The target was DNA-deoxyinosine glycosylase from an unclassified Catenibacterium: MIEHPLEPIIDEQCEVLILGSFPSVKSRKISFYYGHPQNRFWKIIGTITQTDYETIEDKKKMLLEHHIAIWDIIHSCTITGSSDASIKDVVPNDIKTLIQGTNIKRIYCNGGTSLKLYKKYQEKETGIKAILLPSSSPANARYRLSDLVDIWKKKLTL

The starting binder was a nanobody, numbered sequentially along its chain: QVQLQESGGGLVQPGGSLRLSCAASGDISDIDDMGWYRQSPGKQRELVATIFTDGIIYHVYSVKGRFTISRENAKNAWYLQMNSLKPEDTGVYYCHAADYDMRFSWGQGTQVTVSS

Folding the sequences together gives this model.
Amino acid sequence: MIEHPLEPIIDEQCEVLILGSFPSVKSRKISFYYGHPQNRFWKIIGTITQTDYETIEDKKKMLLEHHIAIWDIIHSCTITGSSDASIKDVVPNDIKTLIQGTNIKRIYCNGGTSLKLYKKYQEKETGIKAILLPSSSPANARYRLSDLVDIWKKKLTL
Amino acid sequence: QVQLQESGGGLVQPGGSLRLSCAASGDISDIDDMGWYRQSPGKQRELVATIFTDGIIYHVYSVKGRFTISRENAKNAWYLQMNSLKPEDTGVYYCHAADYDMRFSWGQGTQVTVSS
């Protein structure tokens, strides 16, 4: 049983929430979201917002300046490595409480596993249907970075 | 778990049109996105177009304005209308579907040849 070690990145001005399933081994080791060098999350957001993201502080600033919050669906689970397919014994985070006091009206799931978990544990409580983002993970070899940027920009548009 | 069957490929002159069809059967309940890839001679397979279950459509830049992906939910089918075809569009076209667990289903491929 592994507990989610990261605080959400959020403030009262956030309008959009992007959710993953559970942080990877690398992300847990460096204590920051999407820490695997080949994960394209930061490159995608940085390209869409035309914003620098070199440091952890730059990444937090980039998200909050664009009113983007991030967290994950799972509070604790049994997992082998970083494999989404190995996830068992899920205790979900409390997304409903997280978004109280914010401007969040749109929720996105980074990858299909995240969307499946959101529908199972969160959708009834939040009353918000989440929008799928094709996974930023390097395991999603179907999409080149430029394809993901275009798709995410179109789906994230206001 | 999902089986895909393409049709509609063939030989066409530059500037011509073709319509590809993909029919899905089996367990389609978990399909997340569906679309078309192509493989040109000597190149890697590349994305052409995708349609998501939320109705969002994406076409790669090289085909935007010429190709149109569409879906017919009642038949569990999706289509690629290819207009203004160029010799560069020659290749084997594959329909694909992906589920929430990133399991991919592929058709067997249909040849599209654009030649004068």

The site spanned a target loop bearing Arg142 and Tyr143, a helix carrying Asp147 through Lys155, and a helical stretch around Lys116. All structures and outcomes were computed predictions, not measurements.

The first variant combined Tyr58Phe and Phe104Tyr. In the binder's CDR2, Tyr58 had hydrogen-bonded to target Asp147 and Asp150, while Phe104 in CDR3 lay against target Arg142. The variant ranked worse and could not be placed reliably. Loss of the Tyr58 hydroxyl was one possible cause.

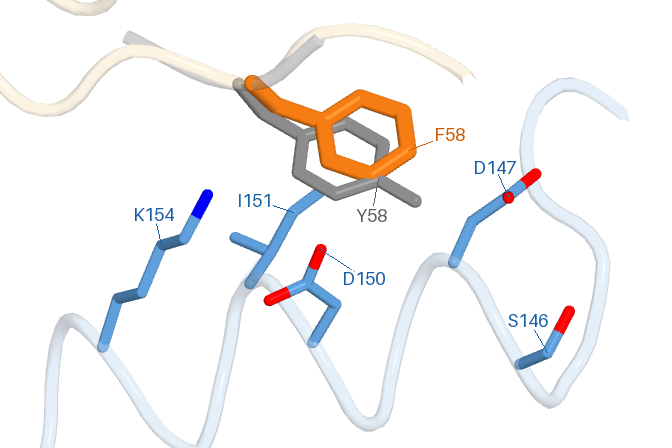
Tyr58Phe is shown near target Asp147 and Asp150, with the old side chain gray, the new one orange and target residues blue. In every panel, a dashed line is a polar contact in that particular model; the text counts only contacts that most of the models share.

Ile57Leu and Met102Ile came next. Ile57 in CDR2 had made a backbone hydrogen bond to target Lys154, and Met102 in CDR3 had touched target Asn140. This pair ranked better and was carried forward. Leu57 kept the backbone bond, and Ile102 settled against target Gly112 and Lys116, although binder Tyr58 lost its bond to Asp150 and binder Asp101 its salt bridge to Lys116. The new packing may have outweighed those losses.

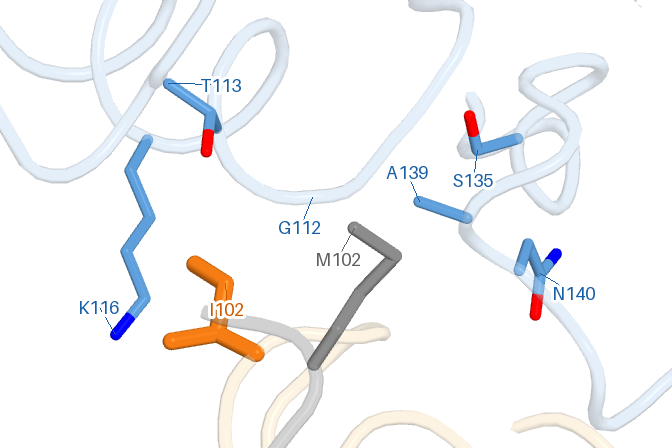
Met102Ile is shown with target Gly112, Lys116 and Asn140.

Asp101Asn neutralized a CDR3 residue that had rested on target Gly111 and hydrogen-bonded to the Gly112 backbone. It ranked worse than the best design so far. Asn101 only grazed target Lys116, and binder His96 lost its hydrogen bond to target Arg142. A carboxylate probably held this loop in place better than an amide did.

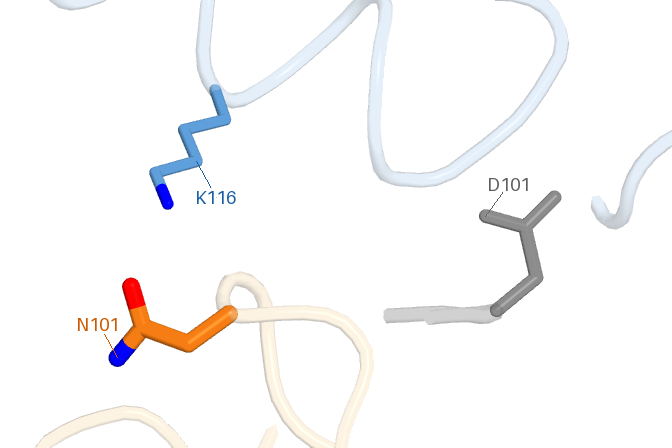
Asp101Asn is shown near target Lys116, with the old binder overlaid on the new pose.

Phe104Met exchanged the ring lying against target Arg142 for a flexible chain. The ranking hardly moved, and the substitution was not kept. Met104 still packed against Arg142, suggesting that this contact did not need an aromatic ring.

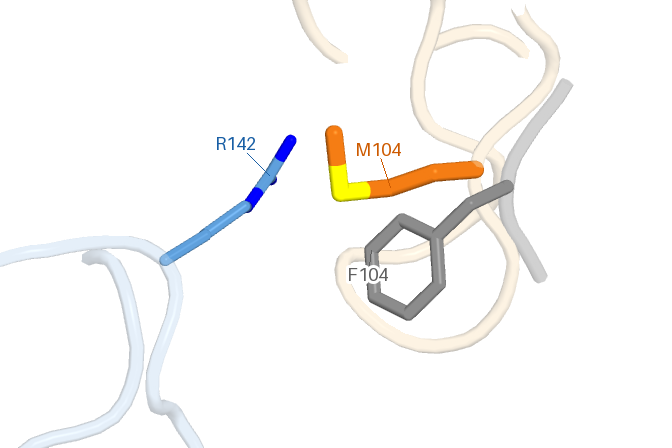
Phe104Met is shown beside target Arg142.

Thr50Pro was then paired with Tyr100Leu. Thr50 in CDR2 had brushed target Tyr143, while Tyr100 in CDR3 had covered target Gly112, Leu115 and Lys116 and hydrogen-bonded to Lys119. The result ranked far worse, with no dependable binding geometry. Proline, which lacks a backbone amide hydrogen, may have distorted the strand entering CDR2, but its effect was not isolated.

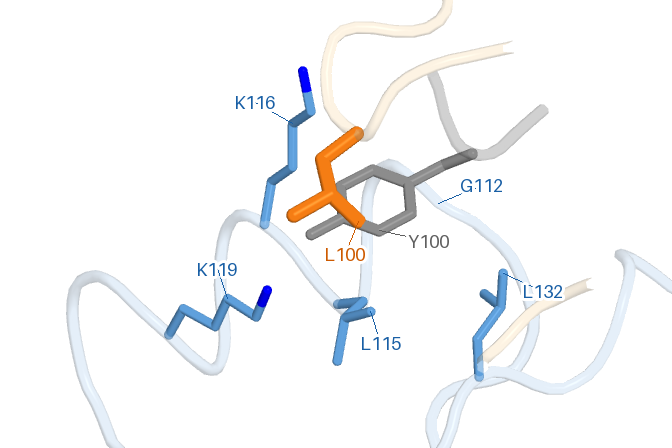
Tyr100Leu is overlaid on the earlier pose, near target Leu115, Lys116 and Lys119.

Another variant carried Asp54Asn and Phe104Leu. Asp54 in CDR2 had formed a salt bridge with target Lys155, and Phe104 had contacted target Arg142. It ranked far worse, and its placement was uncertain. Since position 104 had tolerated methionine, the lost negative charge was the likelier cause.

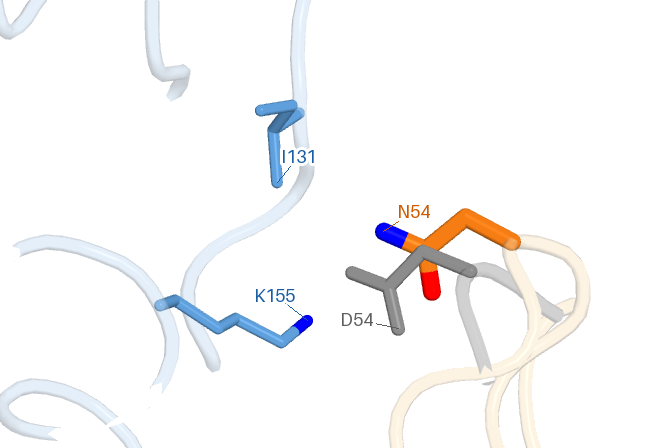
Asp54Asn is shown with target Ile131 and Lys155.

Phe52Leu and Phe104Tyr altered two binder rings, the first nestled in CDR2 against target Pro134, Ile151 and Lys155, the second against Arg142. Together they ranked far worse and yielded no convincing complex. Leucine may have filled the largely nonpolar patch less fully, though Tyr104 could also have contributed.

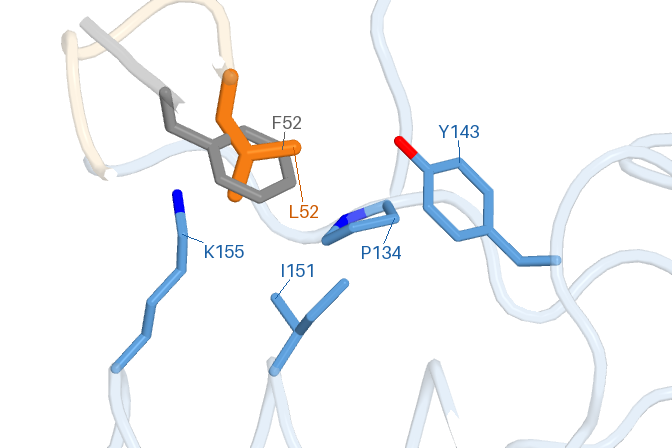
Phe52Leu is shown among target Pro134, Ile151 and Lys155.

Asp54Gln and His96Pro replaced the binder's salt-bridge partner for target Lys155 and a CDR3 residue hydrogen-bonded to target Arg142. The variant ranked worse, and its contacts could not be assigned with confidence. Either the missing charge or a proline-constrained backbone could have been responsible.

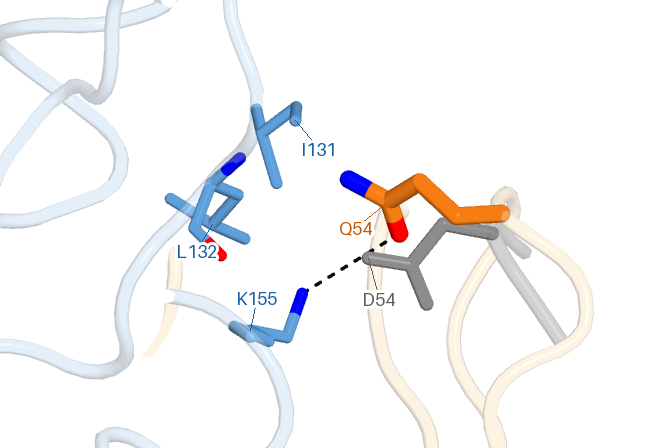
Asp54Gln is shown near target Ile131, Leu132 and Lys155.

Phe52Met and Asp101Thr changed the ring beside target Pro134 and Ile151 and the acid bonded to target Gly112. This combination ranked far worse, without a reliable pose. Plausibly, methionine was a poor substitute for a flat ring, threonine for a carboxylate, or both.

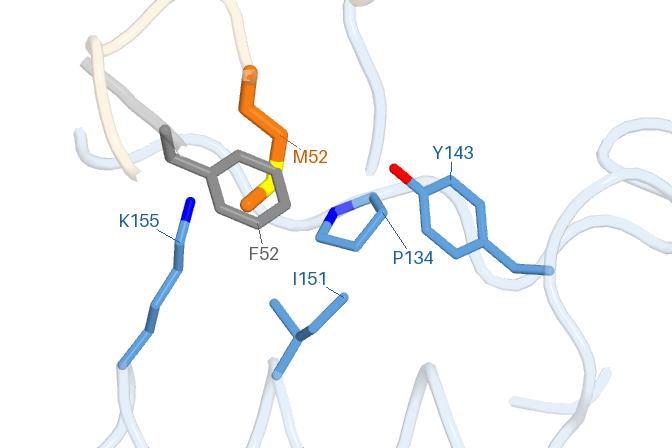
Phe52Met is shown with target Pro134, Ile151 and Lys155.

Phe104Ser, on its own, put a small polar residue where the ring had met target Arg142. It ranked better and became part of the best design so far. Ser104 scarcely reached the arginine, and binder His96 lost its hydrogen bond to it, but binder Asp33 gained one to target Tyr143. Removing bulk may have let the target loop settle differently.

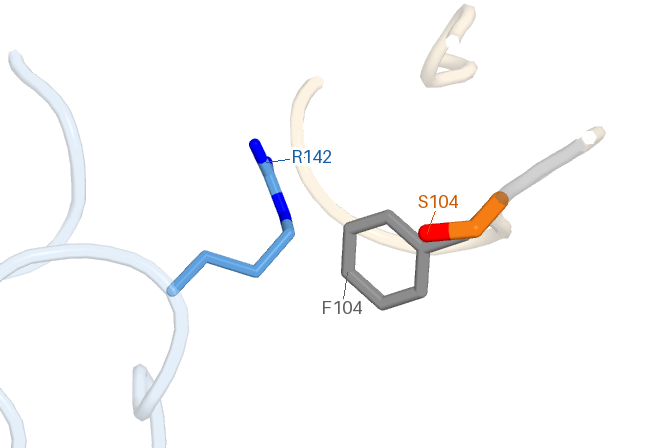
Phe104Ser is shown next to target Arg142.

Asp33Val and Ser104Gln followed. Asp33 in CDR1 had formed a salt bridge with target Arg142 as well as bonding to Tyr143, whereas Ser104 made little contact. The pair ranked far worse. Gln104 packed against and hydrogen-bonded to Arg142, but Val33 merely skimmed Tyr143, and the binder's framework Tyr37 lost its bond to Arg142. The new neutral contact apparently could not replace the charge pair.

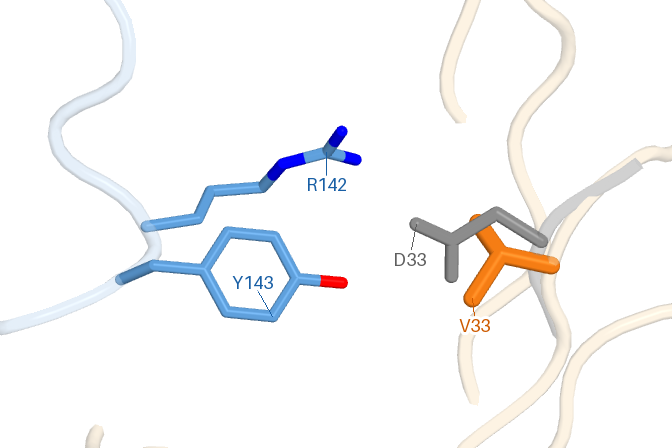
Asp33Val is shown with target Arg142 and Tyr143.

Phe52Ile and Asp101Trp removed the ring over target Pro134 and Ile151 and an aspartate by then bonded to the backbone of target Ser135. Ranking far worse, this variant had no well-defined pose. A branched chain at 52 or a bulky indole at 101 may have fitted poorly.

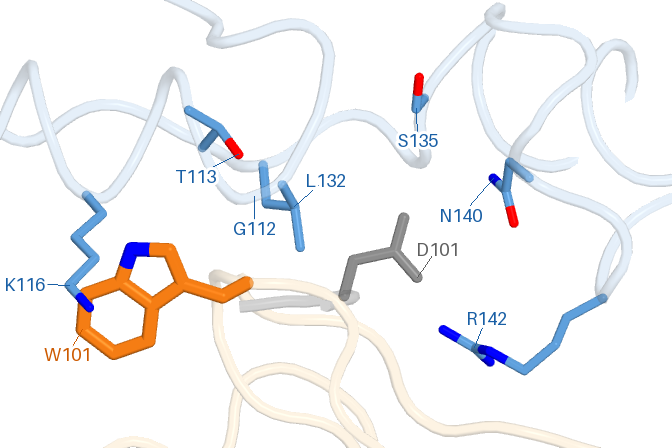
Asp101Trp is overlaid on the earlier pose, near target Gly112, Ser135 and Asn140.

His96Trp was combined with Tyr100Ser. His96 had leaned on target Arg142, while Tyr100 had shared a backbone hydrogen bond with target Gly112 and touched Leu115, Lys116 and Lys119. The variant ranked far better, and both substitutions were kept. Trp96 packed against Arg142, and the Ser100 backbone hydrogen-bonded to the same arginine. Binder Thr50 and Phe52 also gained packing against target Tyr143 and Leu132, respectively. An indole offers arginine a broad face, and the small serine may have freed CDR3 to turn toward it, but neither substitution was tested alone.

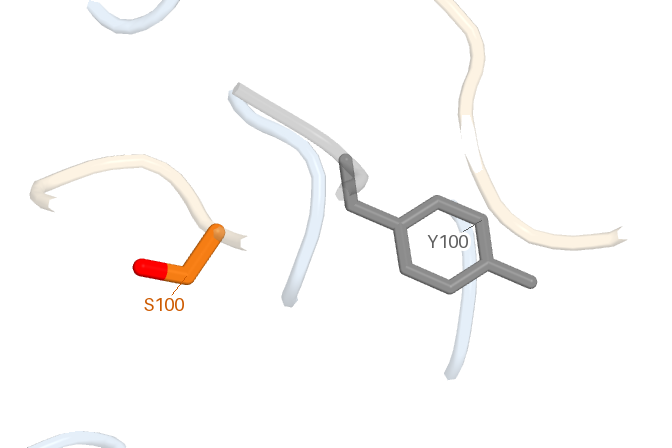
Tyr100Ser is shown with the old binder overlaid on the new pose.

Tyr58Phe and Ser100Arg altered residues hydrogen-bonded to target Asp147 and Arg142, respectively. They ranked far worse than the best design so far. Phe58 still packed against target Asp147 and Ile151 but made no hydrogen bond, while Arg100 lay on target Lys116, close to Lys119. Charge repulsion and the missing hydroxyl were both plausible penalties.

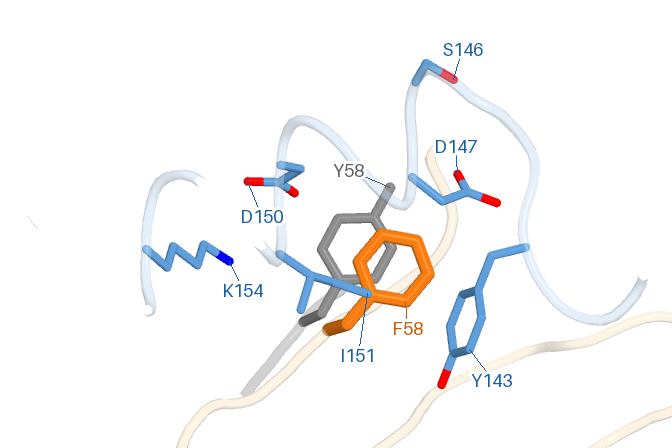
Tyr58Phe is shown with target Asp147, Asp150 and Ile151.

Ile56Ser shortened a CDR2 side chain that had lain against target Lys154 and Lys155. It ranked far worse. Ser56 hydrogen-bonded to Lys155 and new polar contacts appeared elsewhere, yet binder Leu57 and Tyr58 lost their bonds to target Lys154 and Asp147. Nonpolar packing along the lysine stems had probably kept CDR2 aligned on the helix.

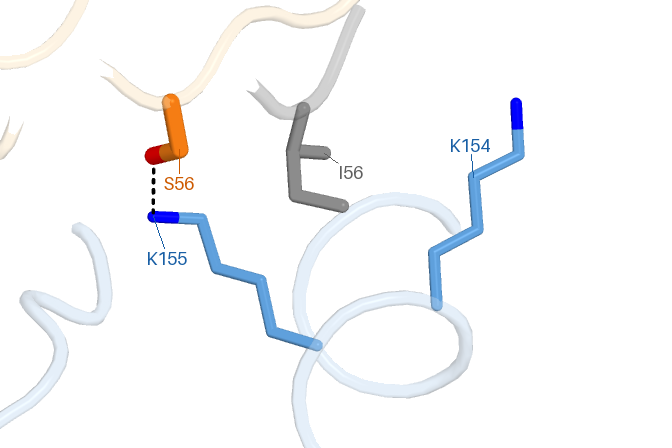
Ile56Ser is shown beside target Lys154 and Lys155.

The best design overall carried Ile57Leu, His96Trp, Tyr100Ser, Met102Ile and Phe104Ser, and ranked far better than the start, with a confidently predicted interface: QVQLQESGGGLVQPGGSLRLSCAASGDISDIDDMGWYRQSPGKQRELVATIFTDGILYHVYSVKGRFTISRENAKNAWYLQMNSLKPEDTGVYYCWAADSDIRSSWGQGTQVTVSS

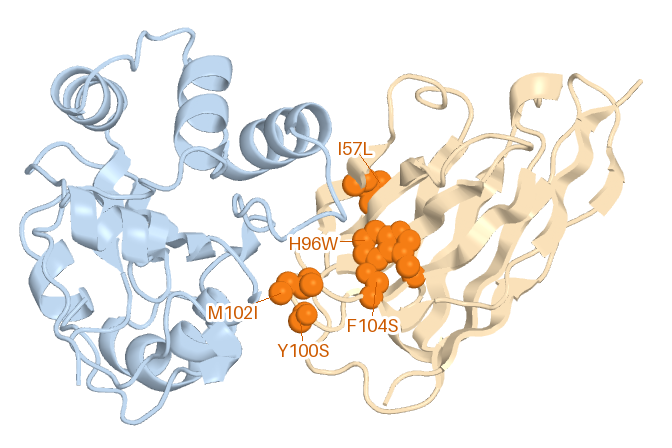
The final complex is shown with the target pale blue, the binder pale orange and the substituted side chains as orange spheres.

Taken together, the predictions favored a binder that surrounded target Arg142, using an acid at 33, aromatic residues at 37 and 96, and CDR3 backbone hydrogen bonds, with small serines at 100 and 104. Along the target helix from Asp147 to Lys155, they favored a phenyl ring at binder position 52, an acid at 54, a nonpolar side chain at 56 and a tyrosine at 58. Single substitutions directly supported Ile56, Asp101 and Ser104, whereas the other preferences rested on paired changes. The changes to avoid were neutralizing the acids at 33, 54 or 101, trimming the nonpolar contacts of CDR2, introducing proline at 50 or 96, and placing positive charge near target Lys116 and Lys119.